# Interface Edits in a Nanobody Designed Against an XRE-Family Regulator

The target was a Bacillaceae transcriptional regulator with an XRE-family helix-turn-helix domain.

Target sequence: MLDFEEMKLGRFFEDLRRMHRKSQDDLQTDANLDRRTISNLENDKTKPSFETLVKLACAYDMLPSELFLEMEKRTNLLECLKKNNTESE

Starting nanobody, numbered sequentially along the chain: QVKLEESGGGLVQAGGSLRLSCAASERNSDRQAMAWFRQAPGAEREFVAVIKFTRDRTYYADSVKGRFTISRDNAKVTVYLQMNNLKREDTAVYFCAVIFSFVGLFDAEYYDYWGQGTQVTVSS

This is the structural model for those sequences.
Amino acid sequence: MLDFEEMKLGRFFEDLRRMHRKSQDDLQTDANLDRRTISNLENDKTKPSFETLVKLACAYDMLPSELFLEMEKRTNLLECLKKNNTESE
Amino acid sequence: QVKLEESGGGLVQAGGSLRLSCAASERNSDRQAMAWFRQAPGAEREFVAVIKFTRDRTYYADSVKGRFTISRDNAKVTVYLQMNNLKREDTAVYFCAVIFSFVGLFDAEYYDYWGQGTQVTVSS
Repeated sequence: MLDFEEMKLGRFFEDLRRMHRKSQDDLQTDANLDRRTISNLENDKTKPSFETLVKLACAYDMLPSELFLEMEKRTNLLECLKKNNTESE
Repeated sequence: QVKLEESGGGLVQAGGSLRLSCAASERNSDRQAMAWFRQAPGAEREFVAVIKFTRDRTYYADSVKGRFTISRDNAKVTVYLQMNNLKREDTAVYFCAVIFSFVGLFDAEYYDYWGQGTQVTVSS
């Protein structure tokens, strides 16, 4: 069973924003995302859609592949995927 | 450990050209970028140019845009900096560096490995 909260994606997204020196308001403008969407994502309240991930990558001048590579390095994504592959559903 | 070795520095008259090279001791296909920074006497290291290895996307400091070109050799982890129309203010020690991230490309503090530097001196 894939547990998105266990991946700790919210902290990754907050750290990424802070490393680019953007407020949530800056990112709302630059990514064309609602500030509430950004806040919910950073607090692990929602799962990111593909559209949200693409918009964030564009705002940071990153390829979507580069965003996923950073996510793999900085979160539990790969470990969560290994658990999913070894557990019955 | 990545070891970096710069070469190609020297003395050149204003308006001239130089080509710097940076050879890495190891071929690394991981998600990385390589950059050039420079440091004039009494100043902090400043970003010059970076190339990301995903699709060789490049970024330049405003002060060098249109005059400097960063590139790499796909067969080796060797990065070049072609410097054209050199100015006195380009005088500095030039460092090549490697970062294992796609975030923090313009900030020297995020770079993992550094070369020893090569002197570029531009005379009037």

Every structure and binding outcome described here was predicted by computation rather than measured.

## Round 1: F102N and Y110E

In the binder's CDR3, F102N replaced a ring resting against target E66, L69 and E70, while Y110E replaced one touching target M19. The result was a large predicted loss. The variant could not be placed reliably, but both edits made aromatic positions more polar, plausibly sacrificing nonpolar contact.

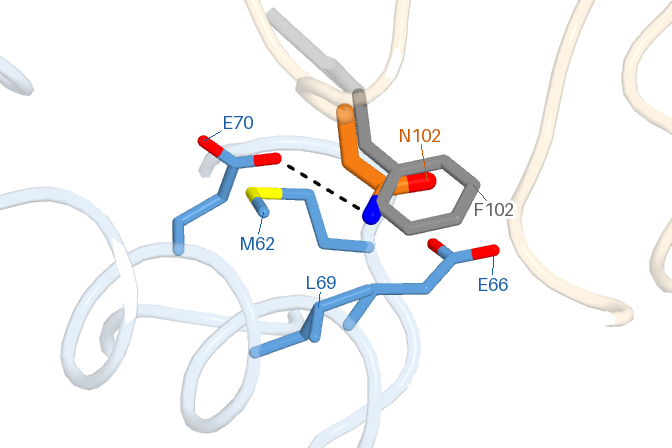
F102N is shown with the old side chain in gray, the new one in orange and target M62, E66, L69 and E70 in blue. Each close-up shows one of several predicted models, with close polar atoms joined by dashes; the text follows the consensus of the predictions, so the two can differ.

## Round 2: R57Y and V103T

R57Y altered a CDR2 arginine salt-bridged to target D61, and V103T altered a CDR3 valine nestled among target L16, M19, H20 and E70. The modelled interaction became much weaker, with no dependable binding geometry. Removing the charge or placing a hydroxyl in largely nonpolar surroundings could have been responsible.

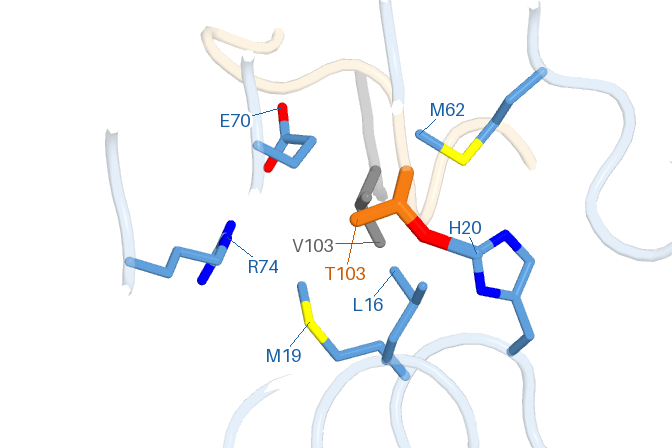
V103T is shown among target L16, M19, H20 and E70.

## Round 3: A33G and S101V

A33G changed a CDR1 residue without persistent target contact, while S101V changed a CDR3 serine hydrogen-bonded to target E70 and R74. The pair was predicted to destabilize the complex greatly, and the binding orientation was uncertain. Valine lacks serine's hydrogen-bonding hydroxyl, although glycine may also have loosened CDR1.

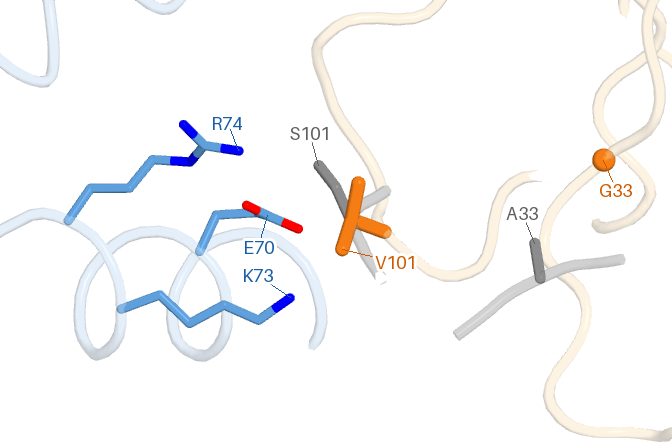
S101V and A33G appear with target E70, K73 and R74.

## Round 4: K52H, Y59F, F100T and S101Y

In CDR2, K52H replaced a lysine salt-bridged to target E66, and Y59F a tyrosine hydrogen-bonded to target D61. In CDR3, F100T changed a residue whose backbone bonded to target K73, and S101Y the serine engaging target E70 and R74. Together they were expected to reduce affinity sharply. No trustworthy arrangement emerged, leaving lost polar bonds and crowding at position 101 as possibilities only.

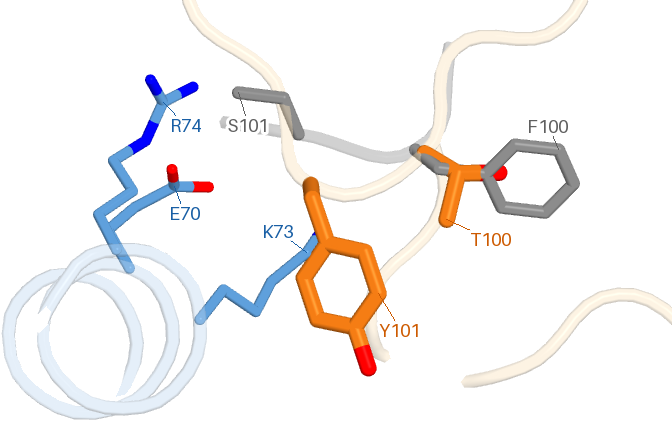
S101Y and F100T are overlaid on the parent's pose beside target E70, K73 and R74.

## Round 5: R57K and V103I

R57K changed the salt-bridge partner of target D61, and V103I enlarged the valine touching target L16, M19, H20 and E70. Predicted affinity was essentially unchanged, so the starting design remained the parent sequence. K57 only grazed target D61, while I103 met target L16, M19, E70 and R74. Preserving charge and hydrophobicity may have sufficed, or opposing effects may have cancelled.

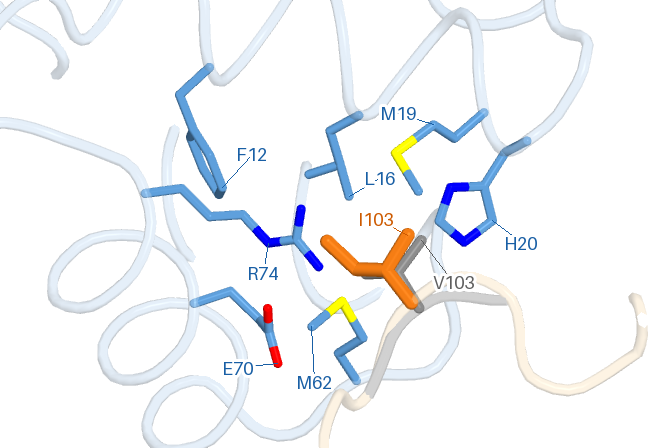
V103I is shown with target L16, M19, H20, E70 and R74.

## Round 6: R31I, K52R, F100M and D107Y

R31I replaced a CDR1 residue touching target L69, and K52R the lysine paired with target E66. F100M changed the residue backbone-bonded to target K73, and D107Y a CDR3 aspartate without a regular partner. The combination gave a predicted gain and became the parent sequence.

Y107 lay against target H20 and R21, R52 hydrogen-bonded to the backbone of target Y60 and D61, M100 kept the backbone bond, and I31 made no lasting contact. Binder R55 gained salt bridges to target D61 and E66 and a bond to the D61 backbone, while binder T54 lost its packing against E66. The added aromatic surface and rearranged polar network probably helped, though no edit was isolated.

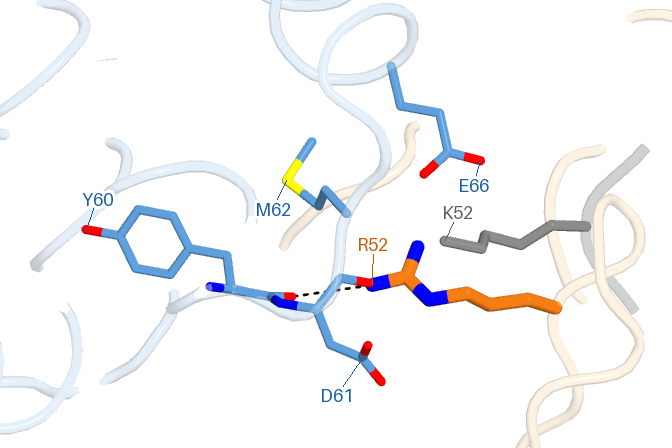
K52R is shown beside target Y60, D61, M62 and E66.

## Round 7: F53W and F106L

F53W in CDR2 and F106L in CDR3 replaced phenylalanines that did not consistently reach the target. The modelled interaction got stronger, and both edits were carried forward. Neither new residue engaged the target, but binder R52 gained a salt bridge to target E66 and lost its bond to target Y60. Binder T54 lost its hydrogen bond to E66, and binder R55 its salt bridge to target D61. These mixed changes did not clearly explain the gain.

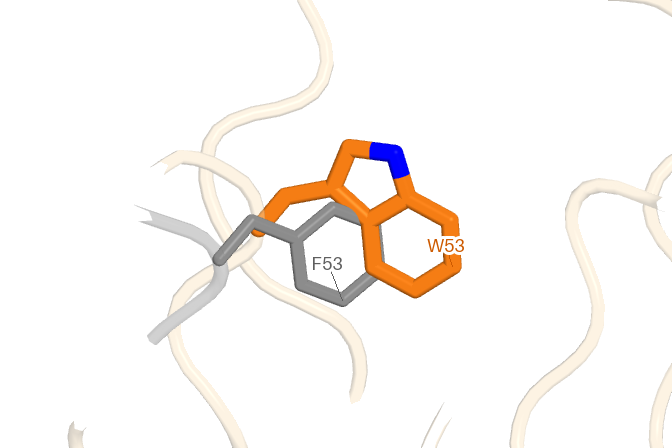
F53W is shown with no target residue close enough to draw.

## Round 8: N28T

N28T changed a CDR1 asparagine with no stable target partner. The edit was predicted to be roughly neutral and was not retained. Threonine likewise found no partner, consistent with a position outside the interface.

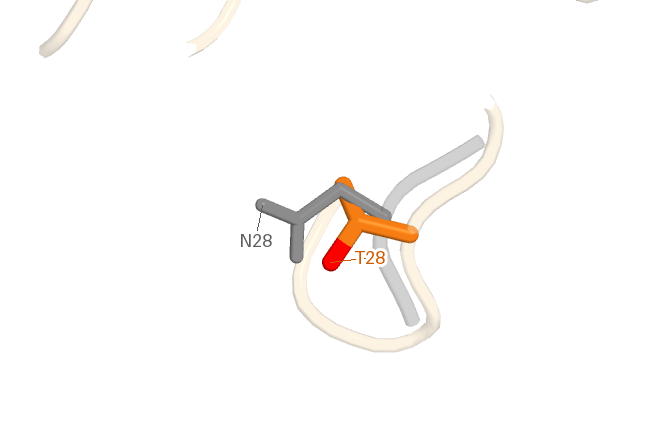
N28T is shown without any target residue in range.

## Round 9: R55L and Y110F

R55L replaced a CDR2 arginine that bonded to the target's D61 backbone, leaned on its L63 and paired with its E66. Y110F removed the hydroxyl from the ring touching target M19. The edits were expected to reduce affinity.

F110 still met M19, but L55 merely brushed target L63 and S65. Binder R57 and Y59 lost interactions with D61, although binder R52 and L106 gained packing contacts. Disruption around CDR2 therefore seemed the likelier cause.

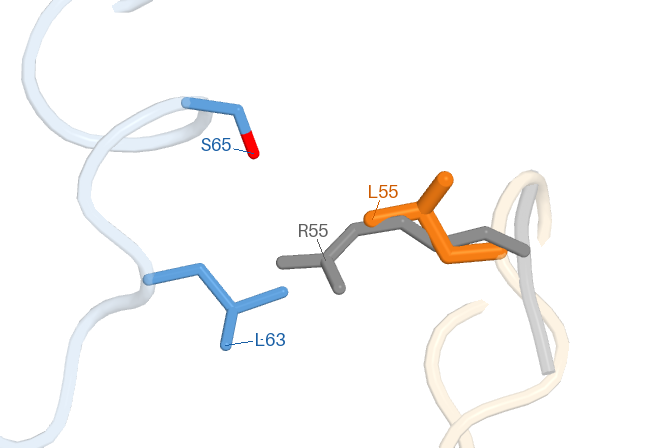
R55L is shown near target L63 and S65, with the parent binder overlaid on the new pose.

## Round 10: Y59G, S101Y, G104P and Y107R

Y59G removed a side chain bonded to target D61, and S101Y enlarged one bonded to target R74. G104P changed a CDR3 glycine skimming target M19, while Y107R replaced the ring against target R21. A large predicted loss followed, and the complex could not be modelled with confidence. Lost contacts, crowding, backbone strain or repulsion from R21 could each have contributed.

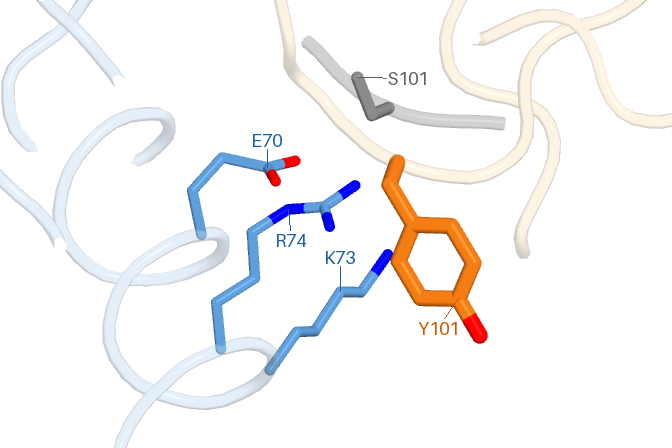
S101Y is shown with target E70, K73 and R74.

## Round 11: R55G

R55G alone removed the arginine side chain engaging target D61, L63 and E66. It was predicted to destabilize the complex severely. G55 held no lasting contact, while binder R52 gained a salt bridge to D61 and binder R57 shifted its own from D61 to E66. These neighbours apparently could not replace the reach and charge of R55, which leucine had also lacked.

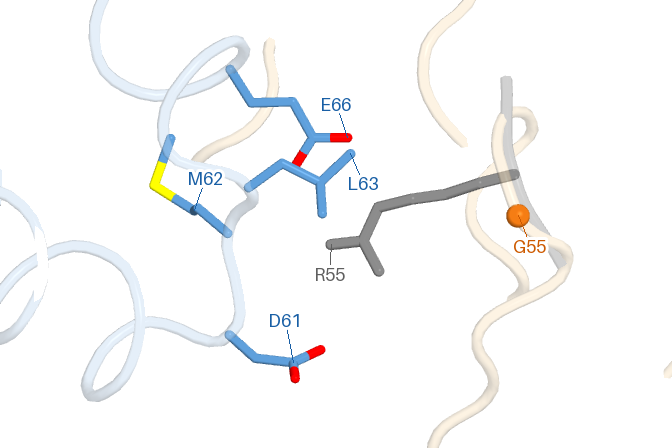
R55G appears beside target D61, M62, L63 and E66.

## Round 12: S101T and F102V

S101T added a methyl group to the serine bonded to target R74, and F102V replaced the ring spanning target E66, L69 and E70. The modelled interaction got far weaker. T101 hydrogen-bonded to E70 and R74, but V102 reached only E70, and binder R52 and M100 lost hydrogen bonds. Loss of the ring was the more plausible cause, in keeping with round 1, though neither round isolated it.

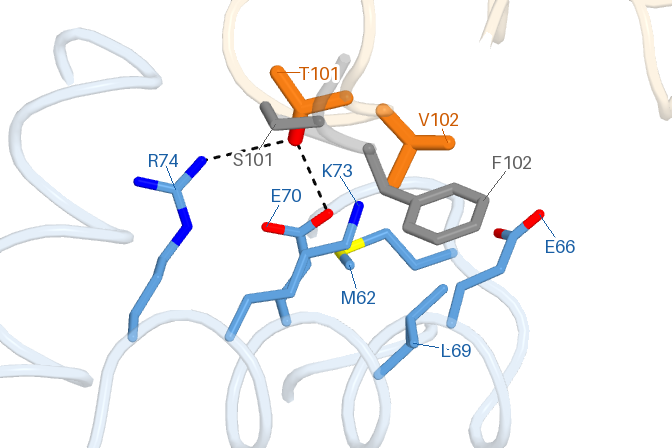
F102V and S101T are shown with target E66, L69, E70 and R74.

## Round 13: Y110E

Y110E, now made alone, replaced the tyrosine resting on target M19. It brought a predicted loss. E110 formed a salt bridge with target R21 instead, which apparently did not compensate for removing an aromatic ring from the methionine.

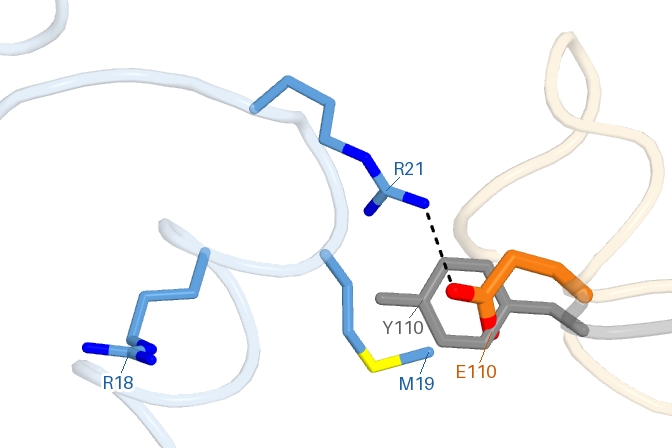
Y110E is shown near target R18, M19 and R21.

## Round 14: R57F

R57F replaced the arginine paired with target D61 and was expected to reduce affinity. F57 lay against D61, while binder Y59 lost its packing and a hydrogen bond there. Since lysine had been tolerated in round 5 and the tyrosine variant of round 2 had not, this acidic region probably favored a positive charge.

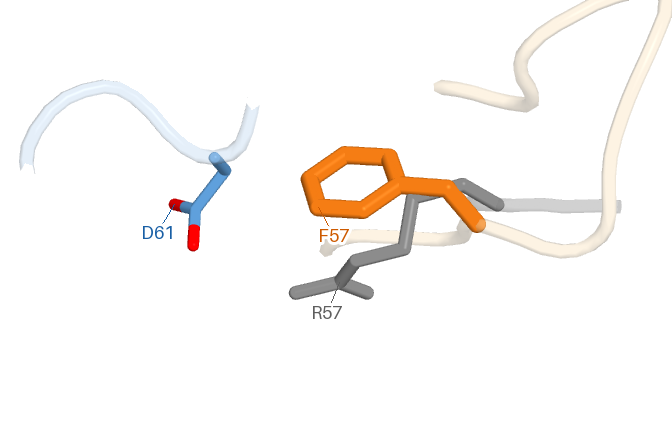
R57F is shown beside target D61.

## Round 15: R52K, M100N, V103A and Y107D

R52K changed an arginine engaging target D61 and E66, and M100N the residue backbone-bonded to target K73. V103A shortened the valine among target L16, M19, H20, M62 and E70, while Y107D replaced the ring on target R21. The predicted loss was large.

K52 and N100 preserved the earlier bonds, but A103 touched only M19. D107 formed a salt bridge with R21 as binder E109 lost its own. Reduced packing at positions 103 and 107 was the likeliest explanation.

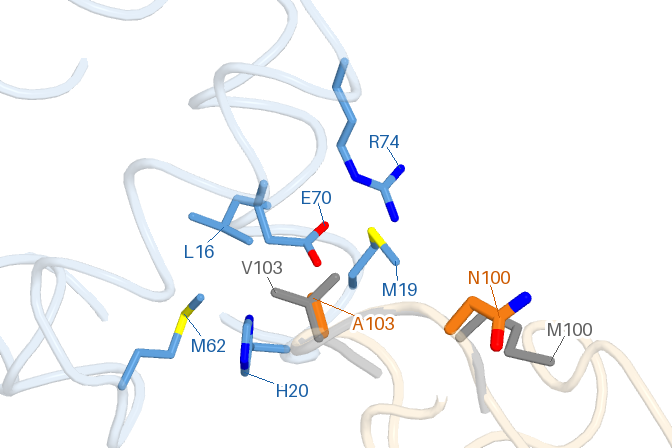
V103A and M100N appear with target L16, M19, H20, M62 and E70.

## Round 16: Q32K

Q32K changed a CDR1 glutamine lacking sustained target contact. It was predicted to stabilize the complex and was kept. K32 did not engage the target either, although binder Y107 regained contact with target H20. That contact had also returned in rounds 12 and 14, so it could not by itself explain the gain.

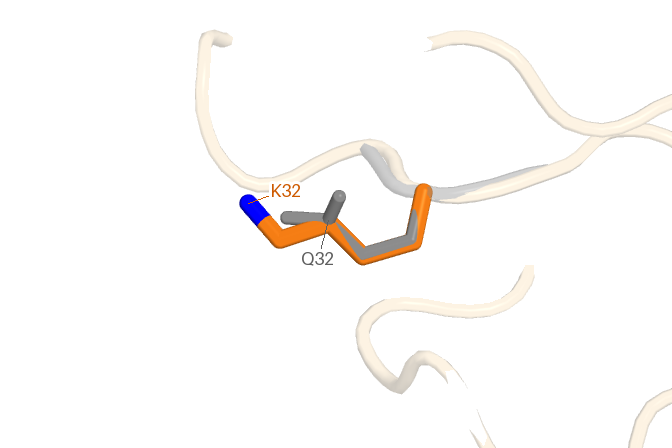
Q32K is shown with no target residue near enough to include.

## The resulting design and the target's preferences

The best design came from round 16 and carried R31I, Q32K, K52R, F53W, M at position 100 from F100M, F106L and D107Y. Together these edits were expected to enhance affinity greatly over the start, although the interface was modelled with only moderate confidence.

Final sequence: QVKLEESGGGLVQAGGSLRLSCAASERNSDIKAMAWFRQAPGAEREFVAVIRWTRDRTYYADSVKGRFTISRDNAKVTVYLQMNNLKREDTAVYFCAVIMSFVGLLYAEYYDYWGQGTQVTVSS

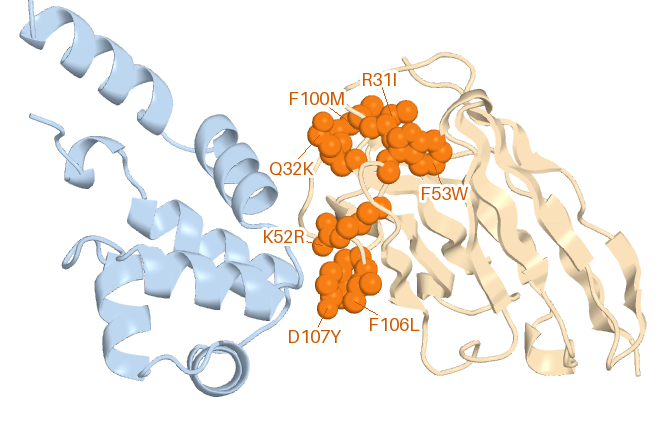
The whole final complex is shown with the target in pale blue, the binder in pale orange and side chains differing from the start as orange spheres.

The predictions favored a positively charged CDR2 facing target D61 and E66, with arginines at binder positions 52, 55 and 57 and a hydrogen-bonding Y59. Single edits supported R55 most strongly, followed by R57.

In CDR3, they favored a small hydrogen-bonding residue at 101 for target E70 and R74, an aromatic ring at 102 across target E66, L69 and E70, and valine or isoleucine at 103 near target L16 and M19. These preferences were inferred from combined edits. Tyrosines at 107 and 110 covered target H20, R21 and M19, while binder E109 paired with R21 and position 100 bonded through its backbone.

The predictions disfavored removing the CDR2 charges, placing bulk at 101, making 102 or 103 smaller or more polar, and trading aromatic contacts for salt bridges to target R21. They also favored K32 and the W53 and L106 pair, whose contributions appeared to be indirect.